Mutations in a nanobody against Kurthia sibirica acyl-CoA thioesterase

The target was acyl-CoA thioesterase from Kurthia sibirica: MMKETYIEDFEKWQKDFTFYEDIEVRFSETDMLGHLNNSVPFIYFESARMKFMGDSKLFNDFTAEDNPIVPVVADIQCDFLGQIFFGETVRIYTKYTRIGNSSVEIHYMGVVSGDIRLTGRGTVVQMDSTTGRSSKWTTEQLDILKSINIY

The starting nanobody, numbered sequentially along its chain, was: QVQLVESGGGLVQAGGSLRLSCAASGRTLSDFNMAWFRQAPGKEREFVAAVFILGRTNYADSVKGRFTISRDNAKNTVFLQMNSLKPEDTAVYYCAAGKTVLKRPSPDDYDYWGQGTQVTVSS

Structure prediction before any mutation:
């Protein structure tokens, strides 16, 4: 494995995922050799993250006009461990990890045919859009985050 | 859609063992987080054990060390080996499958359920 500073025990780390989204590689996402463009995994991570946050119910309907509480991505990182090609299906696993007062680190693992091709991480911050400041997790949100982040 | 069918329940004396099976059809078991829940008369359905999609297991405190959950993808089946059974283990046992599952499992996290199999442990 390549060096990933956010992964301490790779075998334990990969077993902790409980959520995935399957994404089929589109031709428009590849170069003329059929290789997935290096920027595209961030789009895959975004898709999986949004589905995961919705399905886990971490946020109330953040698309509602009167809801000022929104998730904001503070950073995002992808490590490319193997090539991905047109015609493949990438299974993007997503999990919550390190919980801050108003933030959570999310980890990603991209798998093709049982082989790990991507790992990644990023930070989501809960923001109050009316103040422009971070907003602490509620007790209910902390319960959701803690139930996923079991060591 | 996936269909789940439990089997292997029955009557057993305290201290005995049973092995429950959950056969899946319609979809491959490898796409799901799998769990066993149980429900005693007059009580709410409670978590027993889970085997997550990538192999991590989790157990209720009341069954740790006595029960073992496992999956066999070739047979599309999940098992619950129940050893050192106690009268308080008496319940209907349900197999459940979910794609979005929190590690602190709730019945609401699971989309598909079997019909259940009765386990009765006599003193």
């Amino acid at each position: 494995m390549m060096k990933e500073t956010y992964i301490e025990d790779f075998e334990k780390w990969q077993k902790d995922f409980t959520f995935y989204e399957d994404i089929e590689v589109r031709f428009s996402e590849t170069d003329m050799l059929g290789h997935l463009n290096n920027s595209v995994p961030f789009i895959y991570f975004e898709s999986a993250r949004m589905k995961f946050m919705g399905d886990s119910k971490l946020f109330n309907d953040f698309t509602a006009e009167d809801n000022p509480i929104v998730p904001v991505v503070a950073d995002i990182q992808c490590d490319f461990l193997g090539q991905i090609f047109f015609g493949e299906t990438v299974r993007i696993y997503t999990k919550y990890t390190r919980i801050g007062n108003s933030s959570v680190e999310i980890h990603y693992m991209g798998v093709v045919s049982g082989d790990i091709r991507l790992t990644g991480r990023g930070t989501v911050v809960q923001m109050d859009s009316t103040t422009g400041r971070s907003s602490k997790w509620t007790t209910e949100q902390l319960d959701i985050l803690k139930s996923i982040n079991i060591y | 859609q996936v269909q789940l069918v439990e089997s292997g329940g029955g009557l057993v004396q305290a201290g005995g063992s049973l092995r429950l099976s959950c056969a899946a059809s319609g979809r491959t078991l490898s796409d799901f987080n799998m769990a066993w829940f149980r429900q005693a008369p007059g009580k709410e359905r409670e978590f027993v054990a889970a085997v997550f999609i990538l192999g991590r297991t989790n157990y209720a405190d009341s069954v740790k060390g006595r029960f073992t959950i496992s999956r066999d993808n070739a047979k599309n089946t999940v098992f619950l080996q129940m050893n050192s059974l106690k009268p308080e283990d008496t319940a209907v046992y349900y197999c459940a499958a979910g794609k979005t599952v929190l590690k602190r499992p709730s019945p609401d996290d699971y989309d598909y359920w079997g019909q259940g199999t009765q386990v009765t442990v006599s003193s």

All structures were modelled, and every statement about binding is a prediction from those models rather than a measurement.

The first mutant, with valine in place of Thr100 and alanine in place of Arg104 in CDR3, was a poorer predicted binder than the starting sequence. Valine stayed against the target's Phe19 and Asp55 and reached Ser56, but lacked the hydroxyl to hydrogen-bond with Asp55. Alanine traded the target's Ser147 for packing and a backbone hydrogen bond with Tyr151. Either mutation could have been responsible.

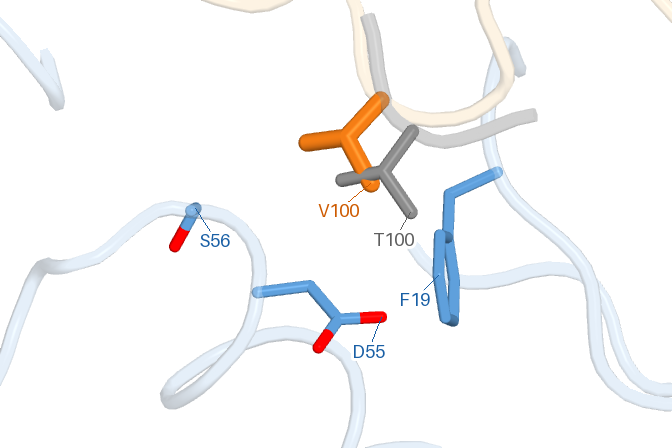
Valine in place of Thr100 near Phe19, Asp55 and Ser56, with the old side chain gray, the new one orange and target residues blue. These views use one predicted model apiece and draw its polar contacts as dashes; the description keeps to bonds found in a majority of the models.

Arginine in place of Lys103 in CDR3 improved predicted binding. Lysine had rested on the target's Ile148, whereas arginine only brushed Ser56, Lys57, Ile144, Ser147 and Tyr151. The benefit may have arisen elsewhere, as the binder's Leu54 reached the target's Gln14 and its Arg56 gained a hydrogen bond to the Tyr151 backbone. This mutant became the parent sequence.

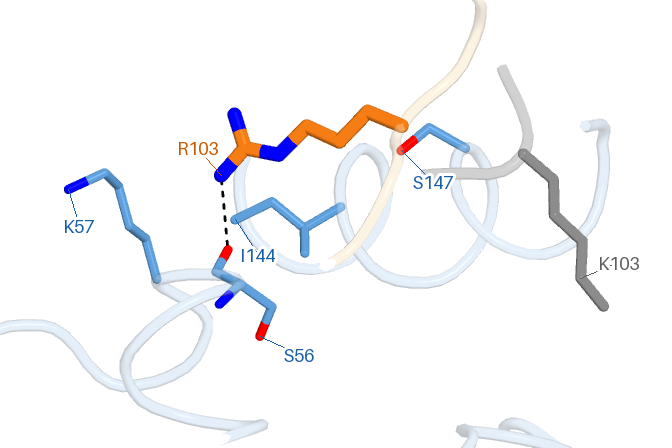
Arginine in place of Lys103 near the target's Ser56, Lys57, Ile144 and Ser147, with the old binder overlaid on the new pose.

With phenylalanine in place of Leu54 in CDR2, computed binding went down. The ring kept leucine's contacts with the target's Gln14, Lys15 and Tyr93 and added Phe17 and Met109. However, the binder's Phe52 and Arg56 lost their packing and hydrogen bond, respectively, with the target's Tyr151, suggesting that the extra bulk disturbed its neighbours.

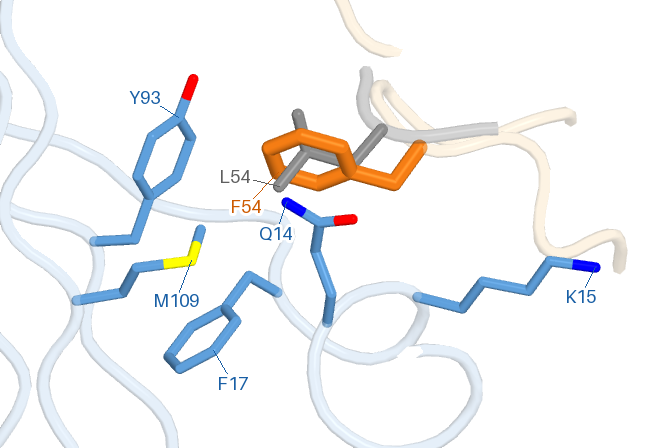
Phenylalanine in place of Leu54 among the target's Gln14, Lys15, Phe17, Tyr93 and Met109.

Glutamate in place of Ile53 in CDR2 was predicted to be strongly deleterious. It formed a salt bridge with the target's Arg91 and a hydrogen bond with Tyr93, but gave up isoleucine's packing on Thr18 and Tyr20, and nearby binder residues lost contacts too. The new polar bonds probably could not repay the cost of stripping water from a carboxylate and losing a hydrophobic contact.

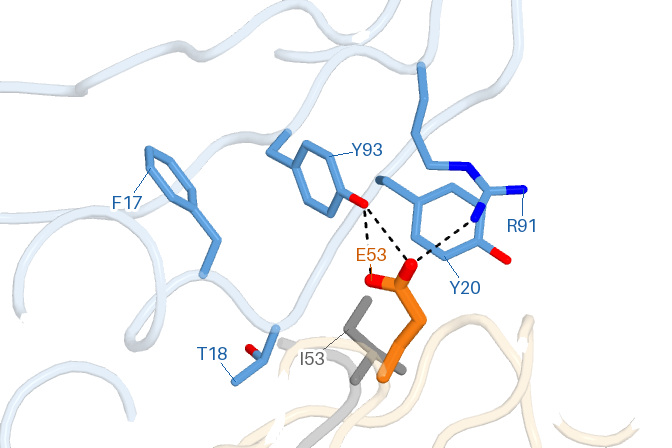
Glutamate in place of Ile53 beside the target's Thr18, Tyr20, Arg91 and Tyr93.

Arginine in place of Leu102 in CDR3 was predicted to destabilize the complex. It packed against the target's Ser147 and Ile148, which leucine had only grazed in this parent, but the pose shifted and the binder's Phe52 left Tyr151. A long, charged side chain may have been hard to accommodate here.

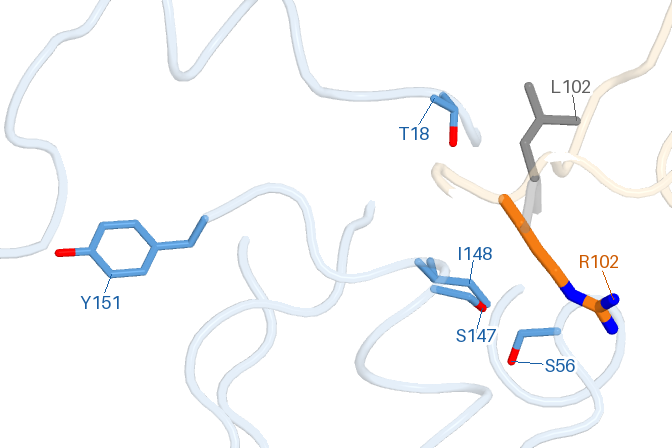
Arginine in place of Leu102 near the target's Ser56, Ser147, Ile148 and Tyr151.

Arginine in place of Lys99, together with asparagine in place of Pro105, both in CDR3, was predicted to be beneficial. Arginine kept lysine's packing on the target's Tyr20 and added a hydrogen bond to it. Asparagine made no lasting contact, where proline had touched the target's Tyr151. The new bond was a plausible cause, though a change in loop flexibility could also have mattered. Both mutations were carried into the parent sequence.

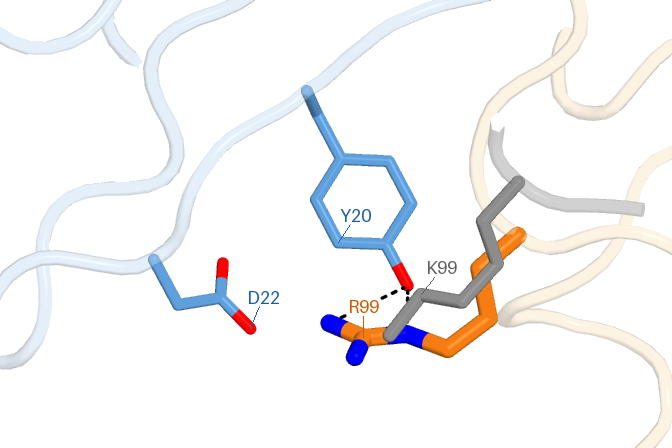
Arginine in place of Lys99 beside the target's Tyr20 and Asp22.

Predicted binding was greatly reduced by leucine in place of the binder's Phe52 in CDR2 and threonine in place of Val101 in CDR3. Leucine kept the contact with the target's Thr18 and added Asp16. Threonine lost valine's backbone hydrogen bonds to Thr18 and lay against the target's own Phe52, which the binder's Leu102 left, along with Phe19. CDR3 appeared to have been unseated, though by which mutation was unclear.

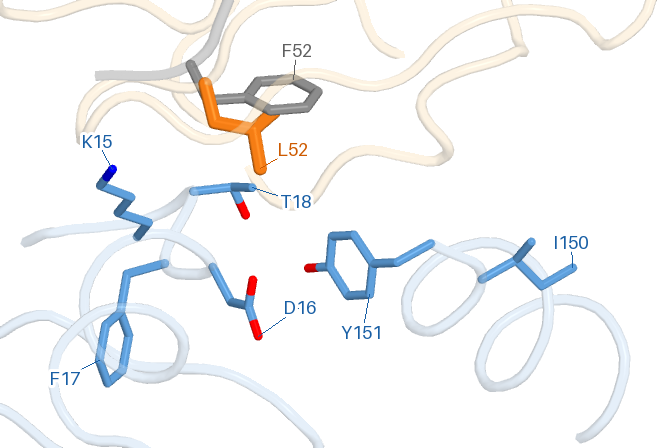
Leucine in place of the binder's Phe52 near the target's Asp16, Phe17 and Thr18.

Glutamate in place of Ile53, now in the updated parent sequence, again gave a far poorer predicted binder. It once more exchanged packing on the target's Tyr20 for bonds to Arg91 and Tyr93, and the binder's Asn33 stopped packing on Thr18. The repeat supported a preference for a nonpolar side chain here.

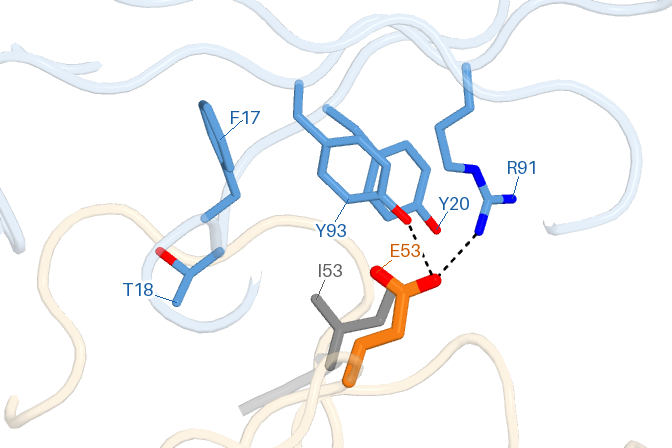
Glutamate in place of Ile53 with the target's Thr18, Tyr20, Arg91 and Tyr93.

Computed binding went down sharply with glutamine in place of Asp31 in CDR1 and leucine in place of Arg104. Neutral glutamine lost aspartate's salt bridge to the target's Arg91, as well as the backbone hydrogen bond to Tyr20. Leucine dropped arginine's faint contacts with the target's C-terminal residues, and the pose moved. The loss at position 31 seemed the likelier cause, but it was not isolated.

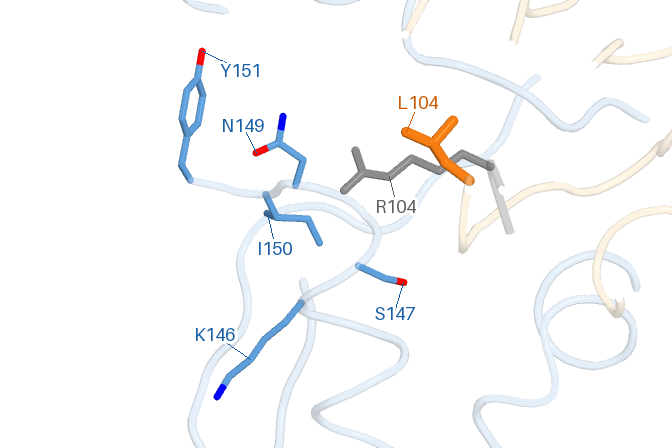
Leucine in place of Arg104 near the target's Lys146, Ser147, Asn149, Ile150 and Tyr151.

Serine in place of Thr100 left predicted binding essentially unchanged. It still packed on the target's Phe19 and gained a hydrogen bond to the Tyr20 backbone, while the binder's Arg99 stopped packing on Tyr20. Threonine's methyl group thus seemed dispensable, although the parent sequence retained it.

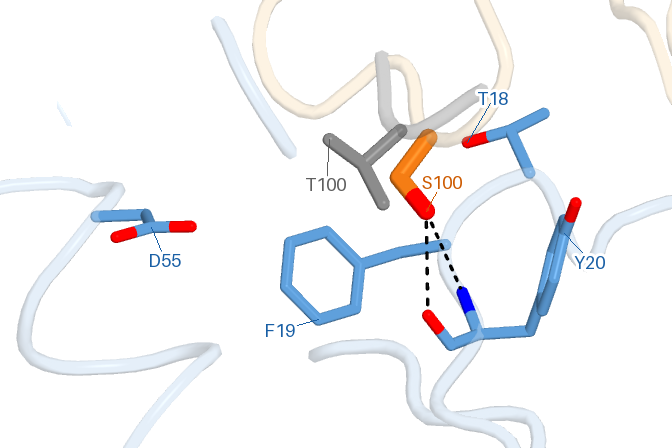
Serine in place of Thr100 near the target's Thr18, Phe19, Tyr20 and Asp55.

A mutant with aspartate in place of Asn33 in CDR1 and alanine in place of Arg99 was predicted to destabilize the complex severely. Asparagine had packed on the target's Thr18 and hydrogen-bonded to its backbone; aspartate, lacking the amide donor, made no stable contact. Alanine scarcely reached the target's Tyr20, and the binder's Asp31 lost its bonds to Tyr20 and Arg91. Both mutations probably contributed.

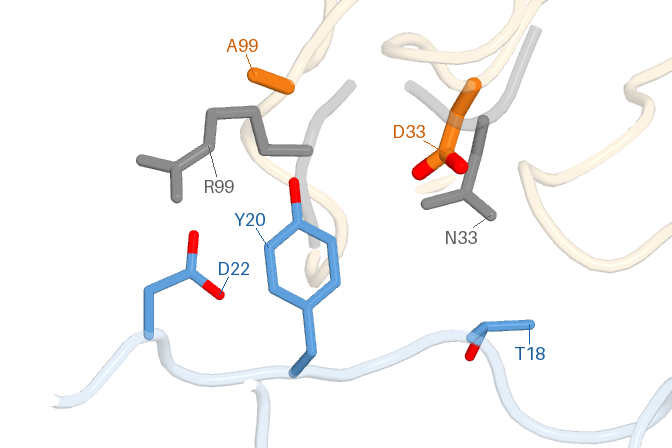
Alanine in place of Arg99 and aspartate in place of Asn33, with the target's Thr18, Tyr20 and Asp22.

Tyrosine in place of Arg56 in CDR2, combined with threonine in place of Val101, was predicted to be highly deleterious. Tyrosine packed on the target's Lys15 and Asp16 and made a backbone bond with Lys15, but lost arginine's salt bridge to Asp16 and hydrogen bond to Tyr151. Threonine kept only one of valine's two bonds to the target's Thr18. The two effects could not be separated.

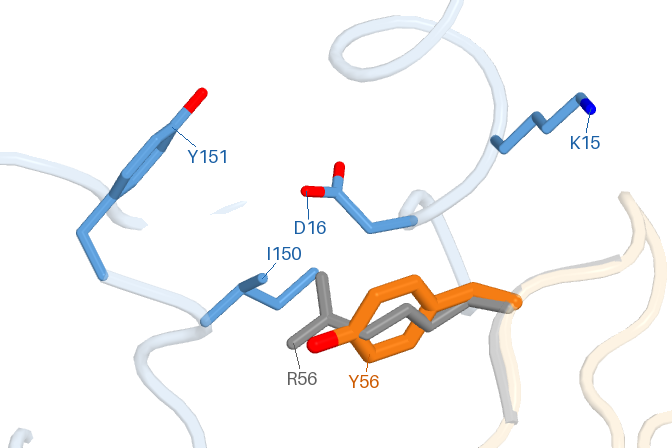
Tyrosine in place of Arg56 near the target's Lys15, Asp16, Ile150 and Tyr151.

Asparagine in place of Leu102 greatly reduced predicted binding. In this parent, leucine nestled among the target's Phe19, Phe52, Asp55, Ser56 and Ile148, whereas asparagine merely skimmed Ser147 and Ile148. The binder's Val101 also lost both bonds to Thr18, suggesting that hydrophobic packing at position 102 held the adjacent backbone in place.

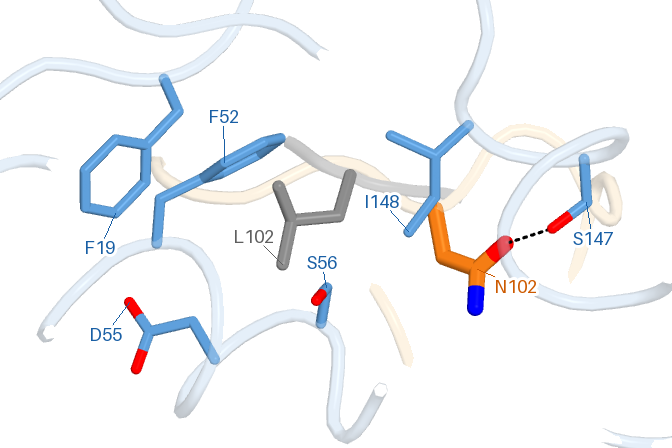
Asparagine in place of Leu102 with the target's Phe19, Phe52, Asp55, Ser56, Ser147 and Ile148.

Asparagine in place of Val101 and phenylalanine in place of Leu102 made a much poorer predicted binder. Phenylalanine touched the same target residues as leucine, but asparagine lost the backbone bonds to the target's Thr18. That pointed toward position 101, without excluding a poor fit of the ring.

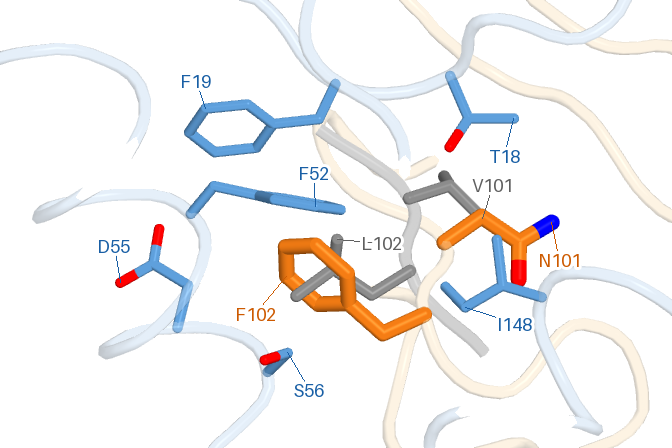
Phenylalanine in place of Leu102 and asparagine in place of Val101 near the target's Thr18, Phe19, Phe52 and Ile148.

With isoleucine in place of Asp31 and valine in place of Arg56, computed binding fell steeply. These uncharged side chains removed the salt bridges to the target's Arg91 and Asp16. Isoleucine hardly touched Tyr20, valine kept only Lys15, and the binder's Arg99 also left Tyr20. The result suggested that charge pairing mattered, without showing which pair mattered more.

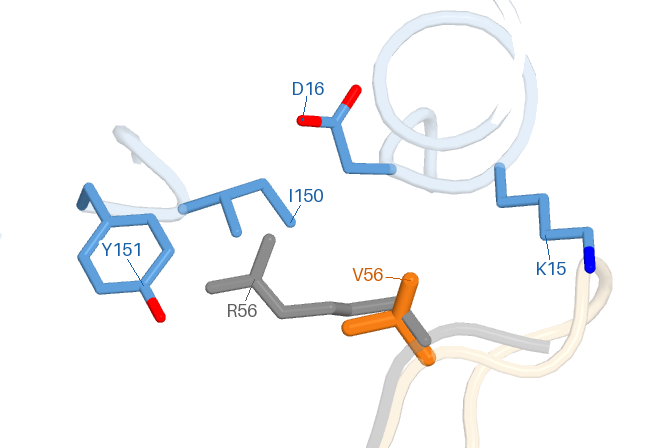
Valine in place of Arg56 near the target's Lys15, Asp16, Ile150 and Tyr151.

Methionine in place of Arg99 and tyrosine in place of Leu102 reduced predicted binding. Methionine packed on the target's Tyr20 without arginine's hydrogen bond. Tyrosine stayed against the target's Phe19 and Phe52 and hydrogen-bonded to Asp55, but gave up Ser56 and Ile148. Either trade could have been unfavorable.

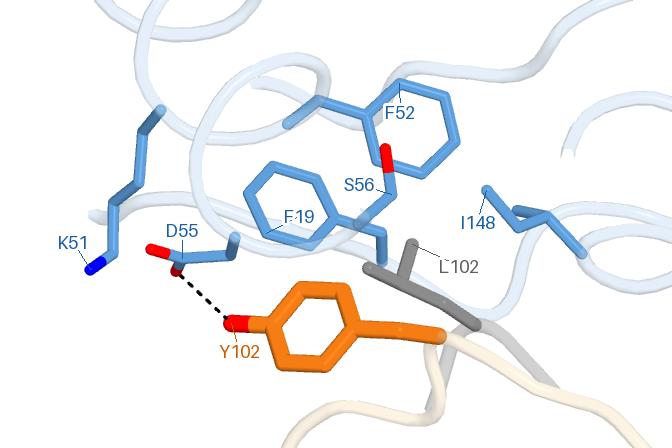
Tyrosine in place of Leu102 among the target's Phe19, Phe52, Asp55, Ser56 and Ile148.

Phenylalanine in place of Leu54, paired with lysine in place of Arg103, was predicted to be deleterious. The ring again spread beyond the target's Lys15 and Tyr93 to Gln14, Phe17 and Met109. Lysine lost the hydrogen bond that arginine made in this parent to the target's Ser56 backbone. The outcome agreed with the earlier single mutants at both positions.

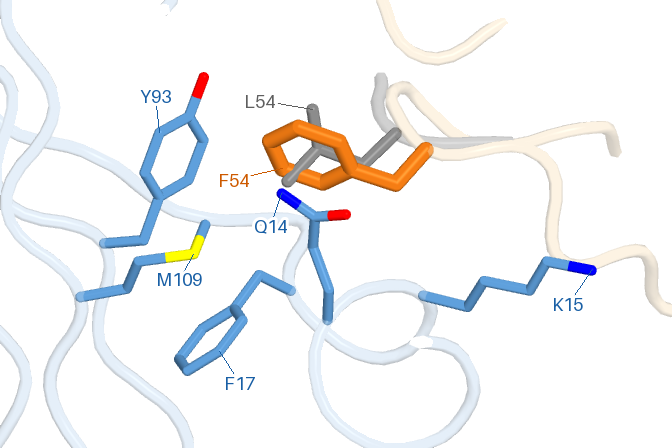
Phenylalanine in place of Leu54 with the target's Gln14, Lys15, Phe17, Tyr93 and Met109.

The best design carried Arg99, Arg103 and Asn105, had a confidently modelled interface and was a better predicted binder than the start: QVQLVESGGGLVQAGGSLRLSCAASGRTLSDFNMAWFRQAPGKEREFVAAVFILGRTNYADSVKGRFTISRDNAKNTVFLQMNSLKPEDTAVYYCAAGRTVLRRNSPDDYDYWGQGTQVTVSS

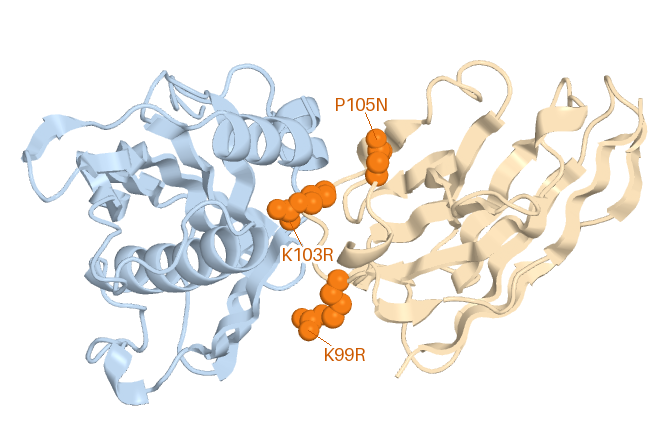
The final complex, with the target pale blue, the binder pale orange and side chains that differ from the start as orange spheres.

Overall, the predictions favored a binder gripping the target from Thr18 to Tyr20, using Asn33 and the Val101 backbone for hydrogen bonds, Phe52 and Ile53 for packing, threonine or serine at 100, and Arg99 against Tyr20. They favored leucine at 102 against the target's Phe19, Phe52 and Ile148, and arginine over lysine at 103. Binder Asp31 and Arg56 supplied charges opposite the target's Arg91 and Asp16, though the evidence for these, as for positions 33, 52, 99 and 101, came from double mutants. The clearest things to avoid were glutamate at 53, phenylalanine at 54 and a polar or charged side chain at 102, even where they brought new contacts.